Q: The target is acylphosphatase from Lactobacillales: MKAVKIIVKGLVQGVGFRYTTKMLADELKIKGKVVNMPDGSVYIEAQSTDEASLEQFIAGVESSPSPAGRVDEMEVSEMKPKEYSRFSVIYR

The starting antibody Fv, with heavy (HC) and light (LC) chains each numbered sequentially, is: VH: QVQLQESGPGLVKPSQTLSLTCSFSGFSLSDEDAGVGWIRQPSGKGLEWLAHIDYQGSKVYNPSLKSRLTISKDTSKNQVSLKITSVTAADTAVYFCAHLDEDLLAFDYWGQGTLVTVSS VL: DIQMTQSTSSLSASVGDRVTITCRASQSLGIGVNWYQQKPGKAVKLLIYYASNLQSGVPSRFSGSGSGTDYTLTISSLQQEDFATYFCQQHYSLLFTFGQGTKLEIK

Here is the predicted structure of the unmutated complex.
């Protein structure tokens, strides 16, 4: 099980980014969450037992899963896996 | 349950400003990814999106009409308004307001519409 | 400006028929298309979002497809309550545009 946290900046709020990130995660069987942050960024936790699927997920996020969105910056760092049963959009 | 209702003047003379109000319940423009948009439909014609405003106050206007449109919100009153300046007969239509879900980029709940006629 | 074209303005079908309504975009839109139903005297209803996802409360006989320039709304077994006008809408950009509408009449 490999897990990452991802911070994306750009045109990523109000453009369907969270929901389309969930659609991508479900397609690739990625578990975790996606959250809008107060500073306009989006925060993601993503984990999978399949490293190739996780790499595809990261690449898809960088290209923006939403056609209306645009990712200008992305930071990825490793984290410890958590108890996720699904990928969820989280509202503040 | 989400509900929206348009109110407007019914009849407006050419060159005047058309003012419309959308009153809604069941959501707030303090809610994440909530927005309200305006769409119109001339008699026997299709739907034309006019503008939308979201919970952050971001405004987007139809470019063909942008110079004549002003959208605004009053979050505490659960109201969104639209003004259209310098109206002509081409602005005669049924005007709808609708909830915009910014996760879906879709108008998932609509008002019933209000007819506005521009006539001398 | 992204144009959405519904070349068929009106079509007639019988209850039980499979009906397909089409929408063509002026450029590739991926999944950035929604479908709506408008009935006289009723609020407009969202049917399909992101090209193929069924909105909650919409009967399973409705489906959508497309990912390039050609999008379809399909009703697998037409019911009397499906008499309506159907619109596609692009949201590939935040400058939303609708198709002209296709009026479905039941024989």
């Amino acid at each position: 099980m490999k897990a990452v946290k991802i911070i994306v900046k750009g045109l990523v709020q109000g453009v369907g980014f969270r929901y389309t990130t969930k659609m991508l995660a479900d397609e690739l069987k990625i578990k975790g969450k996606v959250v809008n942050m107060p500073d306009g960024s989006v925060y993601i936790e993503a984990q999978s037992t399949d490293e190739a699927s996780l790499e595809q997920f990261i690449a898809g996020v960088e290209s923006s899963p939403s056609p209306a969105g645009r990712v200008d910056e992305m930071e990825v760092s490793e984290m410890k896996p958590k108890e996720y049963s699904r990928f969820s959009v989280i509202y503040r | 349950q989400v509900q929206l209702q348009e109110s407007g003047p019914g009849l407006v003379k050419p060159s005047q400003t058309l003012s419309l109000t959308c009153s809604f319940s069941g959501f707030s423009l303090s809610d994440e990814d909530a927005g309200v948009g305006w769409i119109r439909q001339p008699s026997g014609k299709g739907l034309e999106w006019l503008a939308h405003i979201d919970y952050q106050g971001s405004k987007v206007y139809n470019p063909s009409l942008k110079s004549r449109l002003t959208i605004s919100k009053d979050t505490s009153k659960n109201q969104v308004s639209l003004k259209i300046t310098s109206v002509t007969a081409a602005d005669t239509a049924v005007y709808f307001c609708a909830h915009l879900d910014e996760d879906l980029l879709a108008f998932d709940y609509w008002g019933q519409g209000t007819l506005v006629t521009v006539s001398s | 400006d992204i144009q959405m074209t519904q070349s068929t303005s009106s079509l007639s079908a019988s209850v039980g028929d499979r009906v397909t309504i089409t929408c063509r975009a002026s450029q590739s839109l991926g999944i950035g298309v929604n479908w709506y139903q408008q009935k006289p005297g009723k609020a407009v209803k969202l049917l399909i979002y992101y090209a193929s996802n069924l909105q909650s409360g919409v009967p399973s006989r409705f489906s959508g497809s497309g990912s390039g320039t050609d999008y379809t709304l399909t009703i697998s077994s037409l019911q009397q309550e499906d008499f309506a006008t159907y619109f596609c809408q692009q949201h590939y950009s935040l400058l939303f545009t609708f198709g002209q509408g296709t009026k479905l009449e039941i024989k």

A: All structures and binding outcomes here are computed predictions, not measurements.

Q: What does the first round, LC N53->F, do?

A: Predicted affinity is about unchanged, so the starting design remains the parent. In CDR-L2, asparagine only grazes target M23, while phenylalanine rests against it, to no evident benefit.

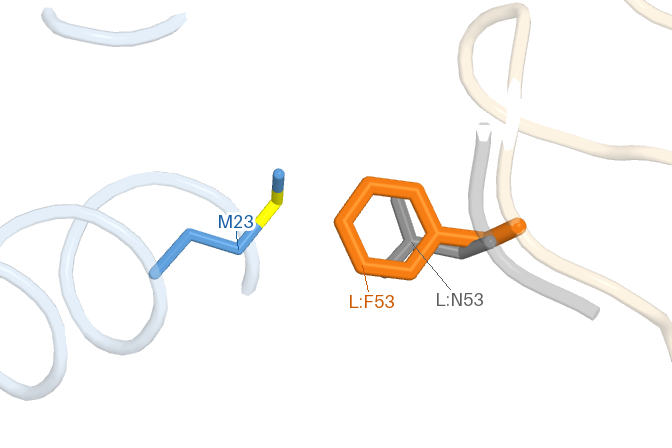
LC N53->F beside target M23, with the old side chain gray, the new one orange and the target blue. Each close-up shows one of several predicted models, with close polar atoms joined by dashes; the description keeps to bonds found in a majority of the models.

Q: And HC D103->Y, in CDR-H3?

A: Predicted affinity falls sharply. The aspartate forms a salt bridge with target R18, lies against target Y19 and hydrogen-bonds to target Y91. With tyrosine, the complex cannot be modelled reliably, plausibly because charge is lost and bulk added.

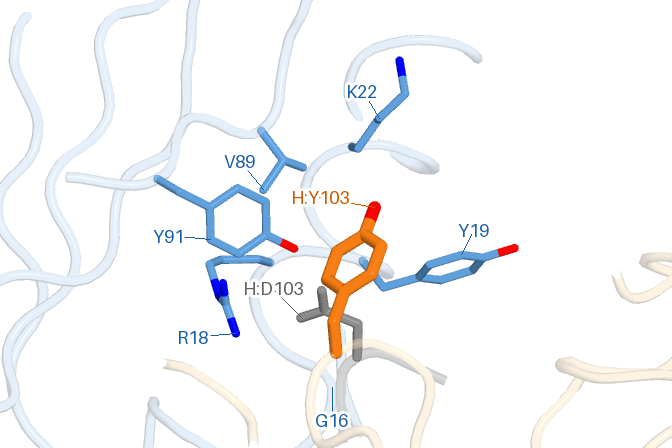
HC D103->Y with target R18, Y19 and Y91.

Q: What about HC E32->W, in CDR-H1?

A: It performs about like the parent in silico and is not kept. Glutamate pairs with target R18, touches target Y91 and bonds to the backbone of target R92. Tryptophan instead lies across the target's N36, M37, P38 and R92. Elsewhere, a few contacts form and LC Y49 loses its hydrogen bond to target Y19, so gains and losses may cancel.

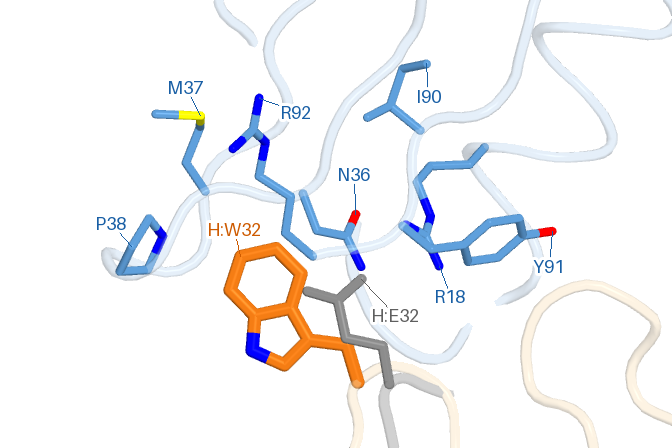
HC E32->W with target R18, N36, M37, P38 and R92.

Q: How does HC D33->E fare next door?

A: Predicted affinity rises, and this becomes the parent. Both acids form a salt bridge with target R18, but the longer one may let the interface settle differently. HC L105 gains contact with target G16, and LC Y92 makes a backbone hydrogen bond with target A68, while HC E32 loses its bonds to target R18 and R92.

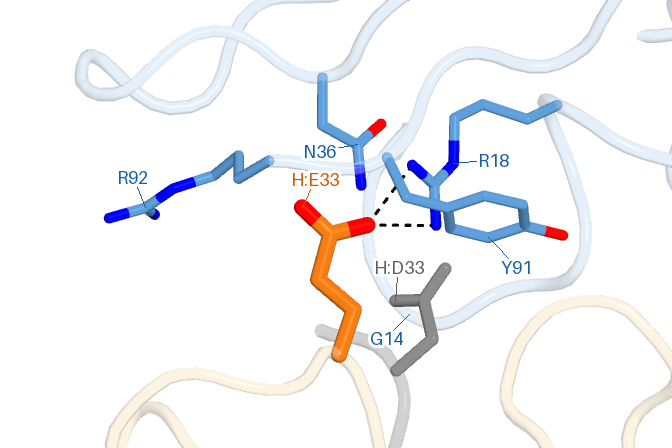
HC D33->E with target G14, R18 and N36.

Q: What follows from HC E33->N?

A: The modelled interaction holds about level, and glutamate stays. Asparagine gives up the salt bridge to target R18 and leans on target Y91. HC E32 resumes pairing with that arginine, which may compensate.

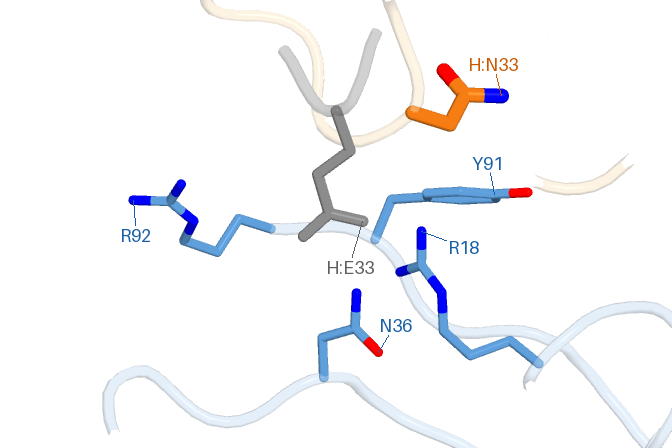
HC E33->N with target R18, Y91 and R92.

Q: And HC D103->Q?

A: It is predicted to bind far worse. Glutamine can hydrogen-bond, but it is longer than aspartate and has no charge to offer target R18. No dependable structure emerges, so its contacts are unknown.

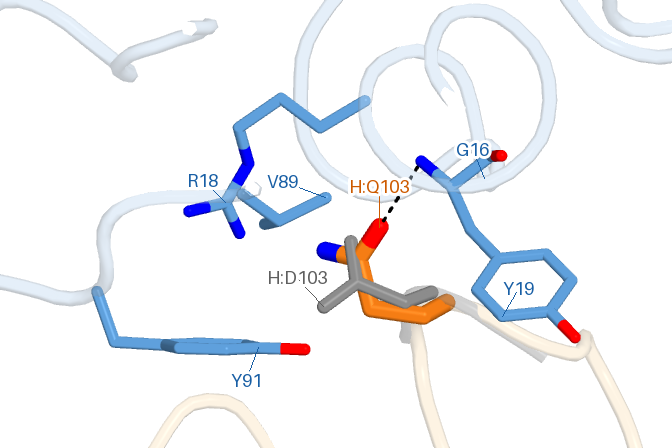
HC D103->Q with target R18, Y19 and Y91.

Q: What does HC D103->W give?

A: The modelled interaction gets much weaker, again without a trustworthy placement. A large neutral ring probably cannot stand in for a small acid beside target R18 and Y19.

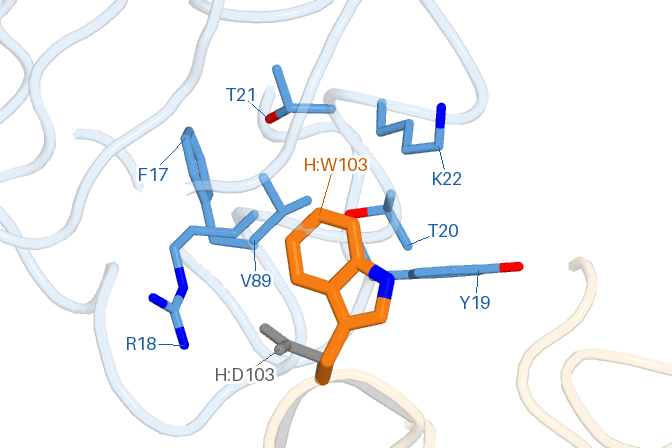
HC D103->W laid onto the parent's pose, with target R18, Y19 and K22.

Q: What happens with LC Y50->L, in CDR-L2?

A: Predicted affinity falls steeply. Tyrosine lies against Y19 and T20 on a target helix, whereas the leucine variant has no reliable binding arrangement. A branched side chain may fit that surface poorly compared with a flat ring.

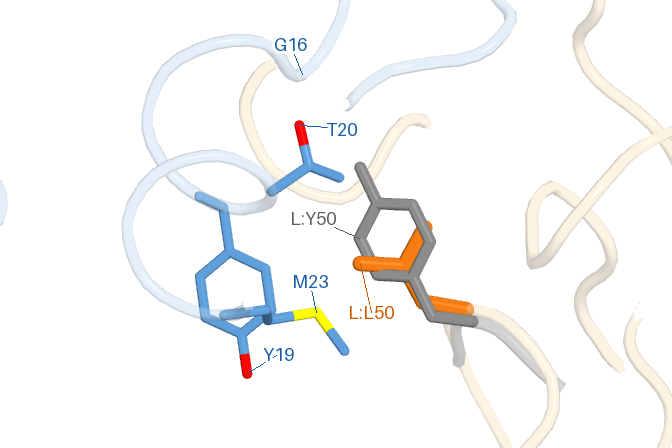
LC Y50->L with target Y19, T20 and M23.

Q: And LC H91->W, in CDR-L3?

A: It underperforms in silico. Histidine just brushes target A68, while tryptophan presses on target P67 and A68. However, LC Y92 loses its backbone bond to target A68, and HC L105 leaves target G16, suggesting that the bulk displaces its neighbours.

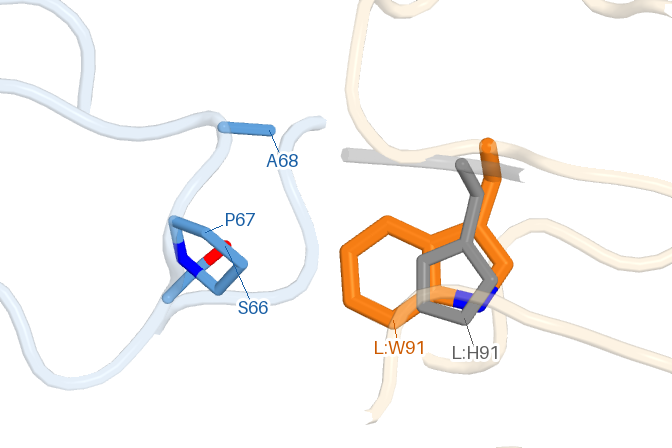
LC H91->W with target S66, P67 and A68.

Q: How about HC D103->S?

A: It is predicted to bind worse. Serine still touches target Y19 but loses the links to target R18 and Y91. HC E32 picks up the arginine, while contacts with target G16 and A68 lapse. The penalty is milder than for the larger replacements, so size and charge both seem to matter.

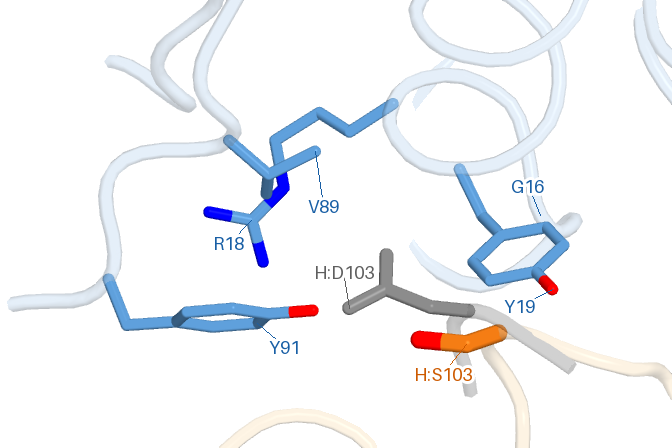
HC D103->S with target R18, Y19 and Y91.

Q: What does LC N53->H do?

A: Predicted affinity stays about the same, and the parent stands. Like phenylalanine, histidine makes fuller contact with target M23 than asparagine does, which apparently counts for little.

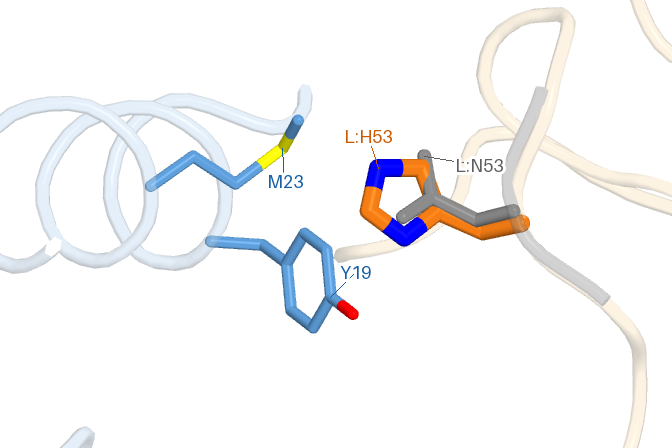
LC N53->H with target Y19 and M23.

Q: And HC E32->D?

A: The modelled interaction gets stronger, and the replacement is carried forward. Neither acid contacts the target consistently at this stage, so the contacts do not explain the gain. The one shift is that LC Y92 loses its backbone bond to target A68.

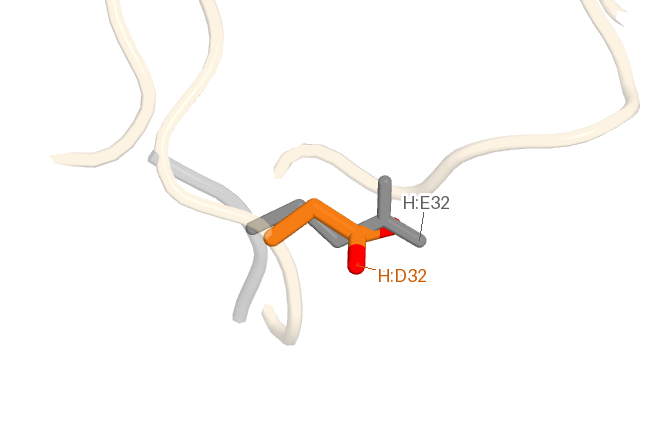
HC E32->D, with no target residue near enough to draw.

Q: What comes of HC S58->R, in CDR-H2?

A: It outperforms the parent in silico and takes its place. Serine has no lasting contact, whereas arginine lies against Q13 in a target loop, so the extra reach is the likely benefit.

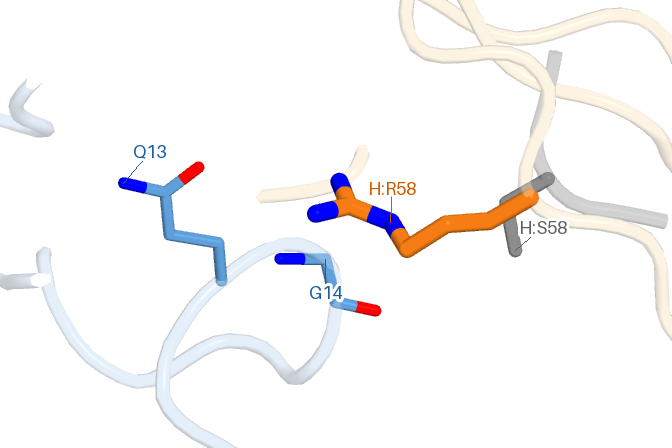
HC S58->R with target Q13 and G14.

Q: How does HC L105->K fare in CDR-H3?

A: It is predicted to bind far worse. Lysine touches target V15 and G16 just as leucine does, and HC Y55 even gains a hydrogen bond to target Q13. The probable cost is burying a charge against a nonpolar patch.

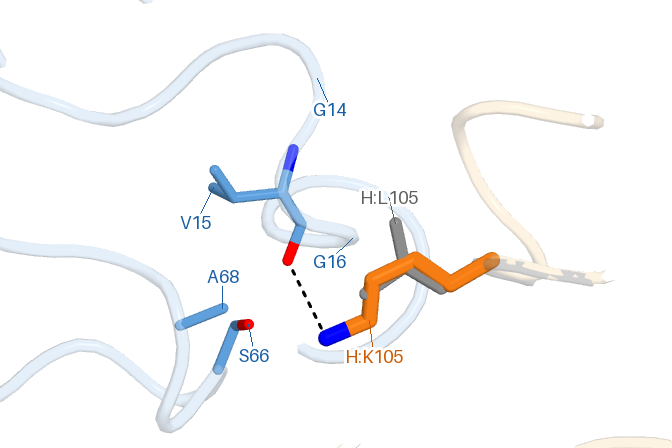
HC L105->K with target V15 and G16.

Q: And LC Y50->S?

A: Predicted affinity falls. Serine scarcely reaches target Y19, where tyrosine covers both target Y19 and T20, and a backbone hydrogen bond from HC S30 to target R92 also goes. Leucine's penalty was greater, though in an earlier parent, so ring shape seems more important than hydrophobicity alone.

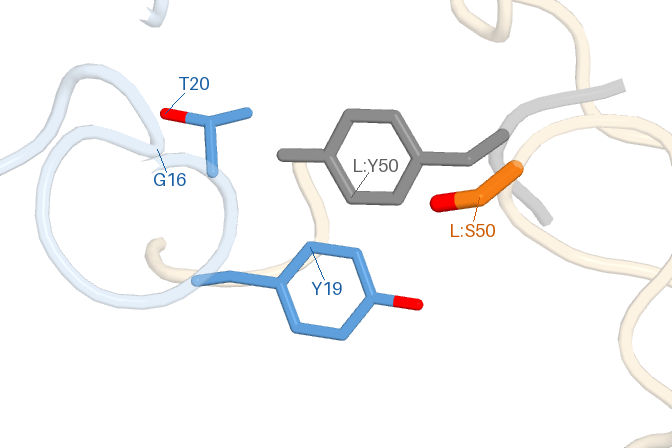
LC Y50->S with target Y19 and T20.

Q: What about LC G32->F, in CDR-L1?

A: Predicted affinity rises, giving a new parent. Glycine makes no stable contact, while phenylalanine nestles against target T20 and P67, probably filling space between helix and loop. HC R58 also gains contact with target L11 and a bond to the backbone of target G14. HC Y55 takes over from HC Q56 in bonding to target Q13, and LC Y49 loses its packing against target Y19.

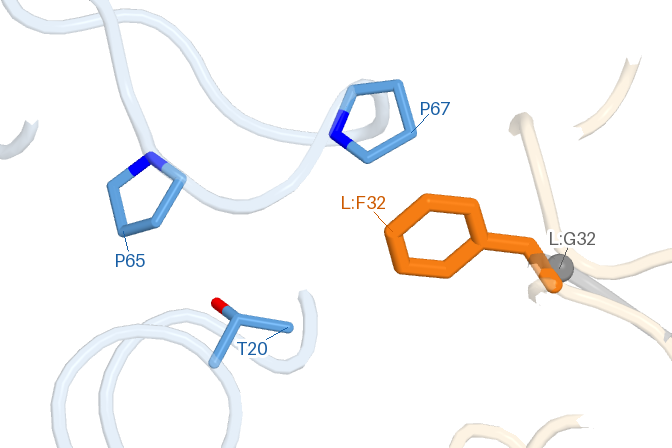
LC G32->F with target T20, P65 and P67.

Q: What does HC R58->Y do?

A: The modelled interaction gets weaker, so arginine stays. Tyrosine keeps the contact with target L11 but lacks arginine's hydrogen bonds to the backbone of target Q13 and G14, which likely accounts for the drop.

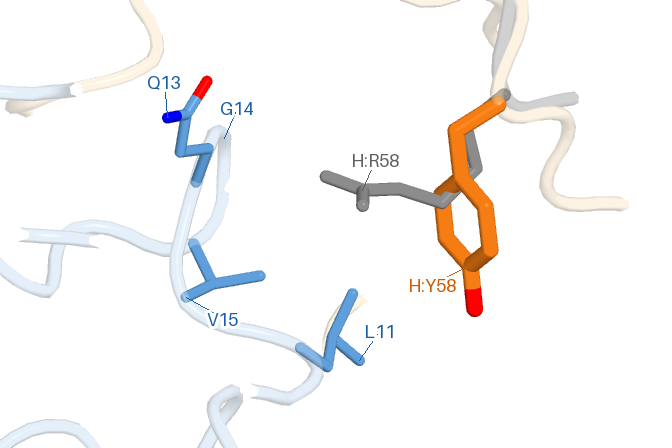
HC R58->Y with target L11, Q13 and G14.

Q: And HC E102->G, in CDR-H3?

A: It is predicted to bind better and is kept. Glycine gives up glutamate's contact with target G14 but retains the backbone bond to target G16. HC D32 now pairs with target R18 in place of HC E33 and hydrogen-bonds to target N36. The bonds from HC R58 to target G14 and from HC D103 to target Y91 disappear. Removing an acid may let the nearby ones arrange themselves more favorably.

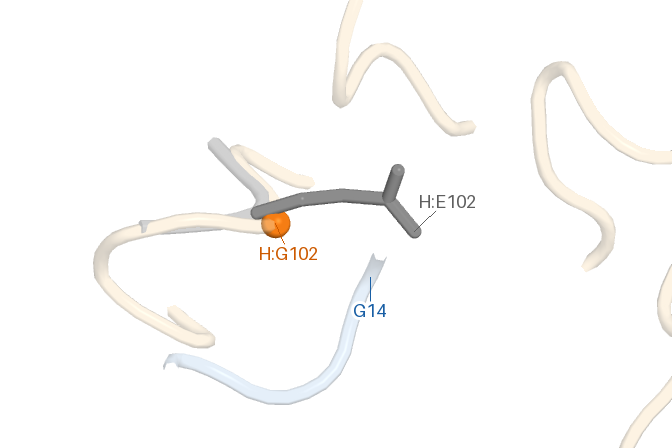
HC E102->G with target G14.

Q: Which design ranks best overall?

A: The one carrying HC E32->D + HC D33->E + HC S58->R + HC E102->G + LC G32->F, which has a confidently modelled interface and is predicted to bind far better than the start: VH: QVQLQESGPGLVKPSQTLSLTCSFSGFSLSDDEAGVGWIRQPSGKGLEWLAHIDYQGRKVYNPSLKSRLTISKDTSKNQVSLKITSVTAADTAVYFCAHLDGDLLAFDYWGQGTLVTVSS VL: DIQMTQSTSSLSASVGDRVTITCRASQSLGIFVNWYQQKPGKAVKLLIYYASNLQSGVPSRFSGSGSGTDYTLTISSLQQEDFATYFCQQHYSLLFTFGQGTKLEIK

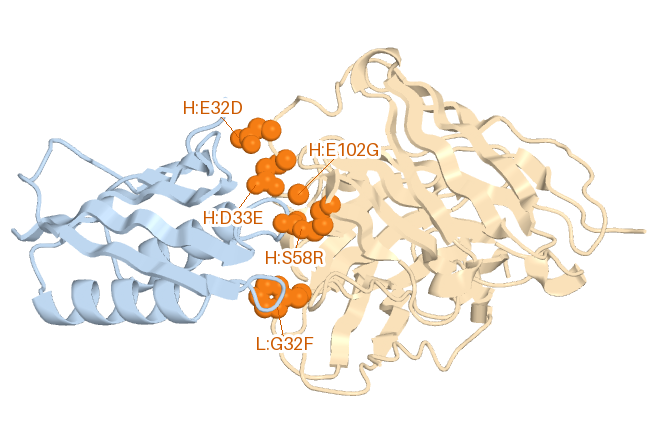
The whole final complex, with the target pale blue, the binder pale orange and side chains that differ from the start as orange spheres.

Q: What does this target want from a binder?

A: The predictions favor acids around target R18, above all the short aspartate at HC 103, supported by HC D32 and HC E33, which both end up bonded to target N36. They favor aromatic rings at LC 50, against target Y19 and T20, and at LC 32, between target T20 and P67. Along the target's Q13 to G16 loop, they prefer a long hydrogen-bond donor at HC 58, glycine at HC 102 and nonpolar leucine at HC 105.

They disfavor neutral and especially larger residues at HC 103, lysine at HC 105, tyrosine at HC 58, tryptophan at LC 91 and loss of the ring at LC 50. Extra contact between LC 53 and target M23 brings no clear predicted gain.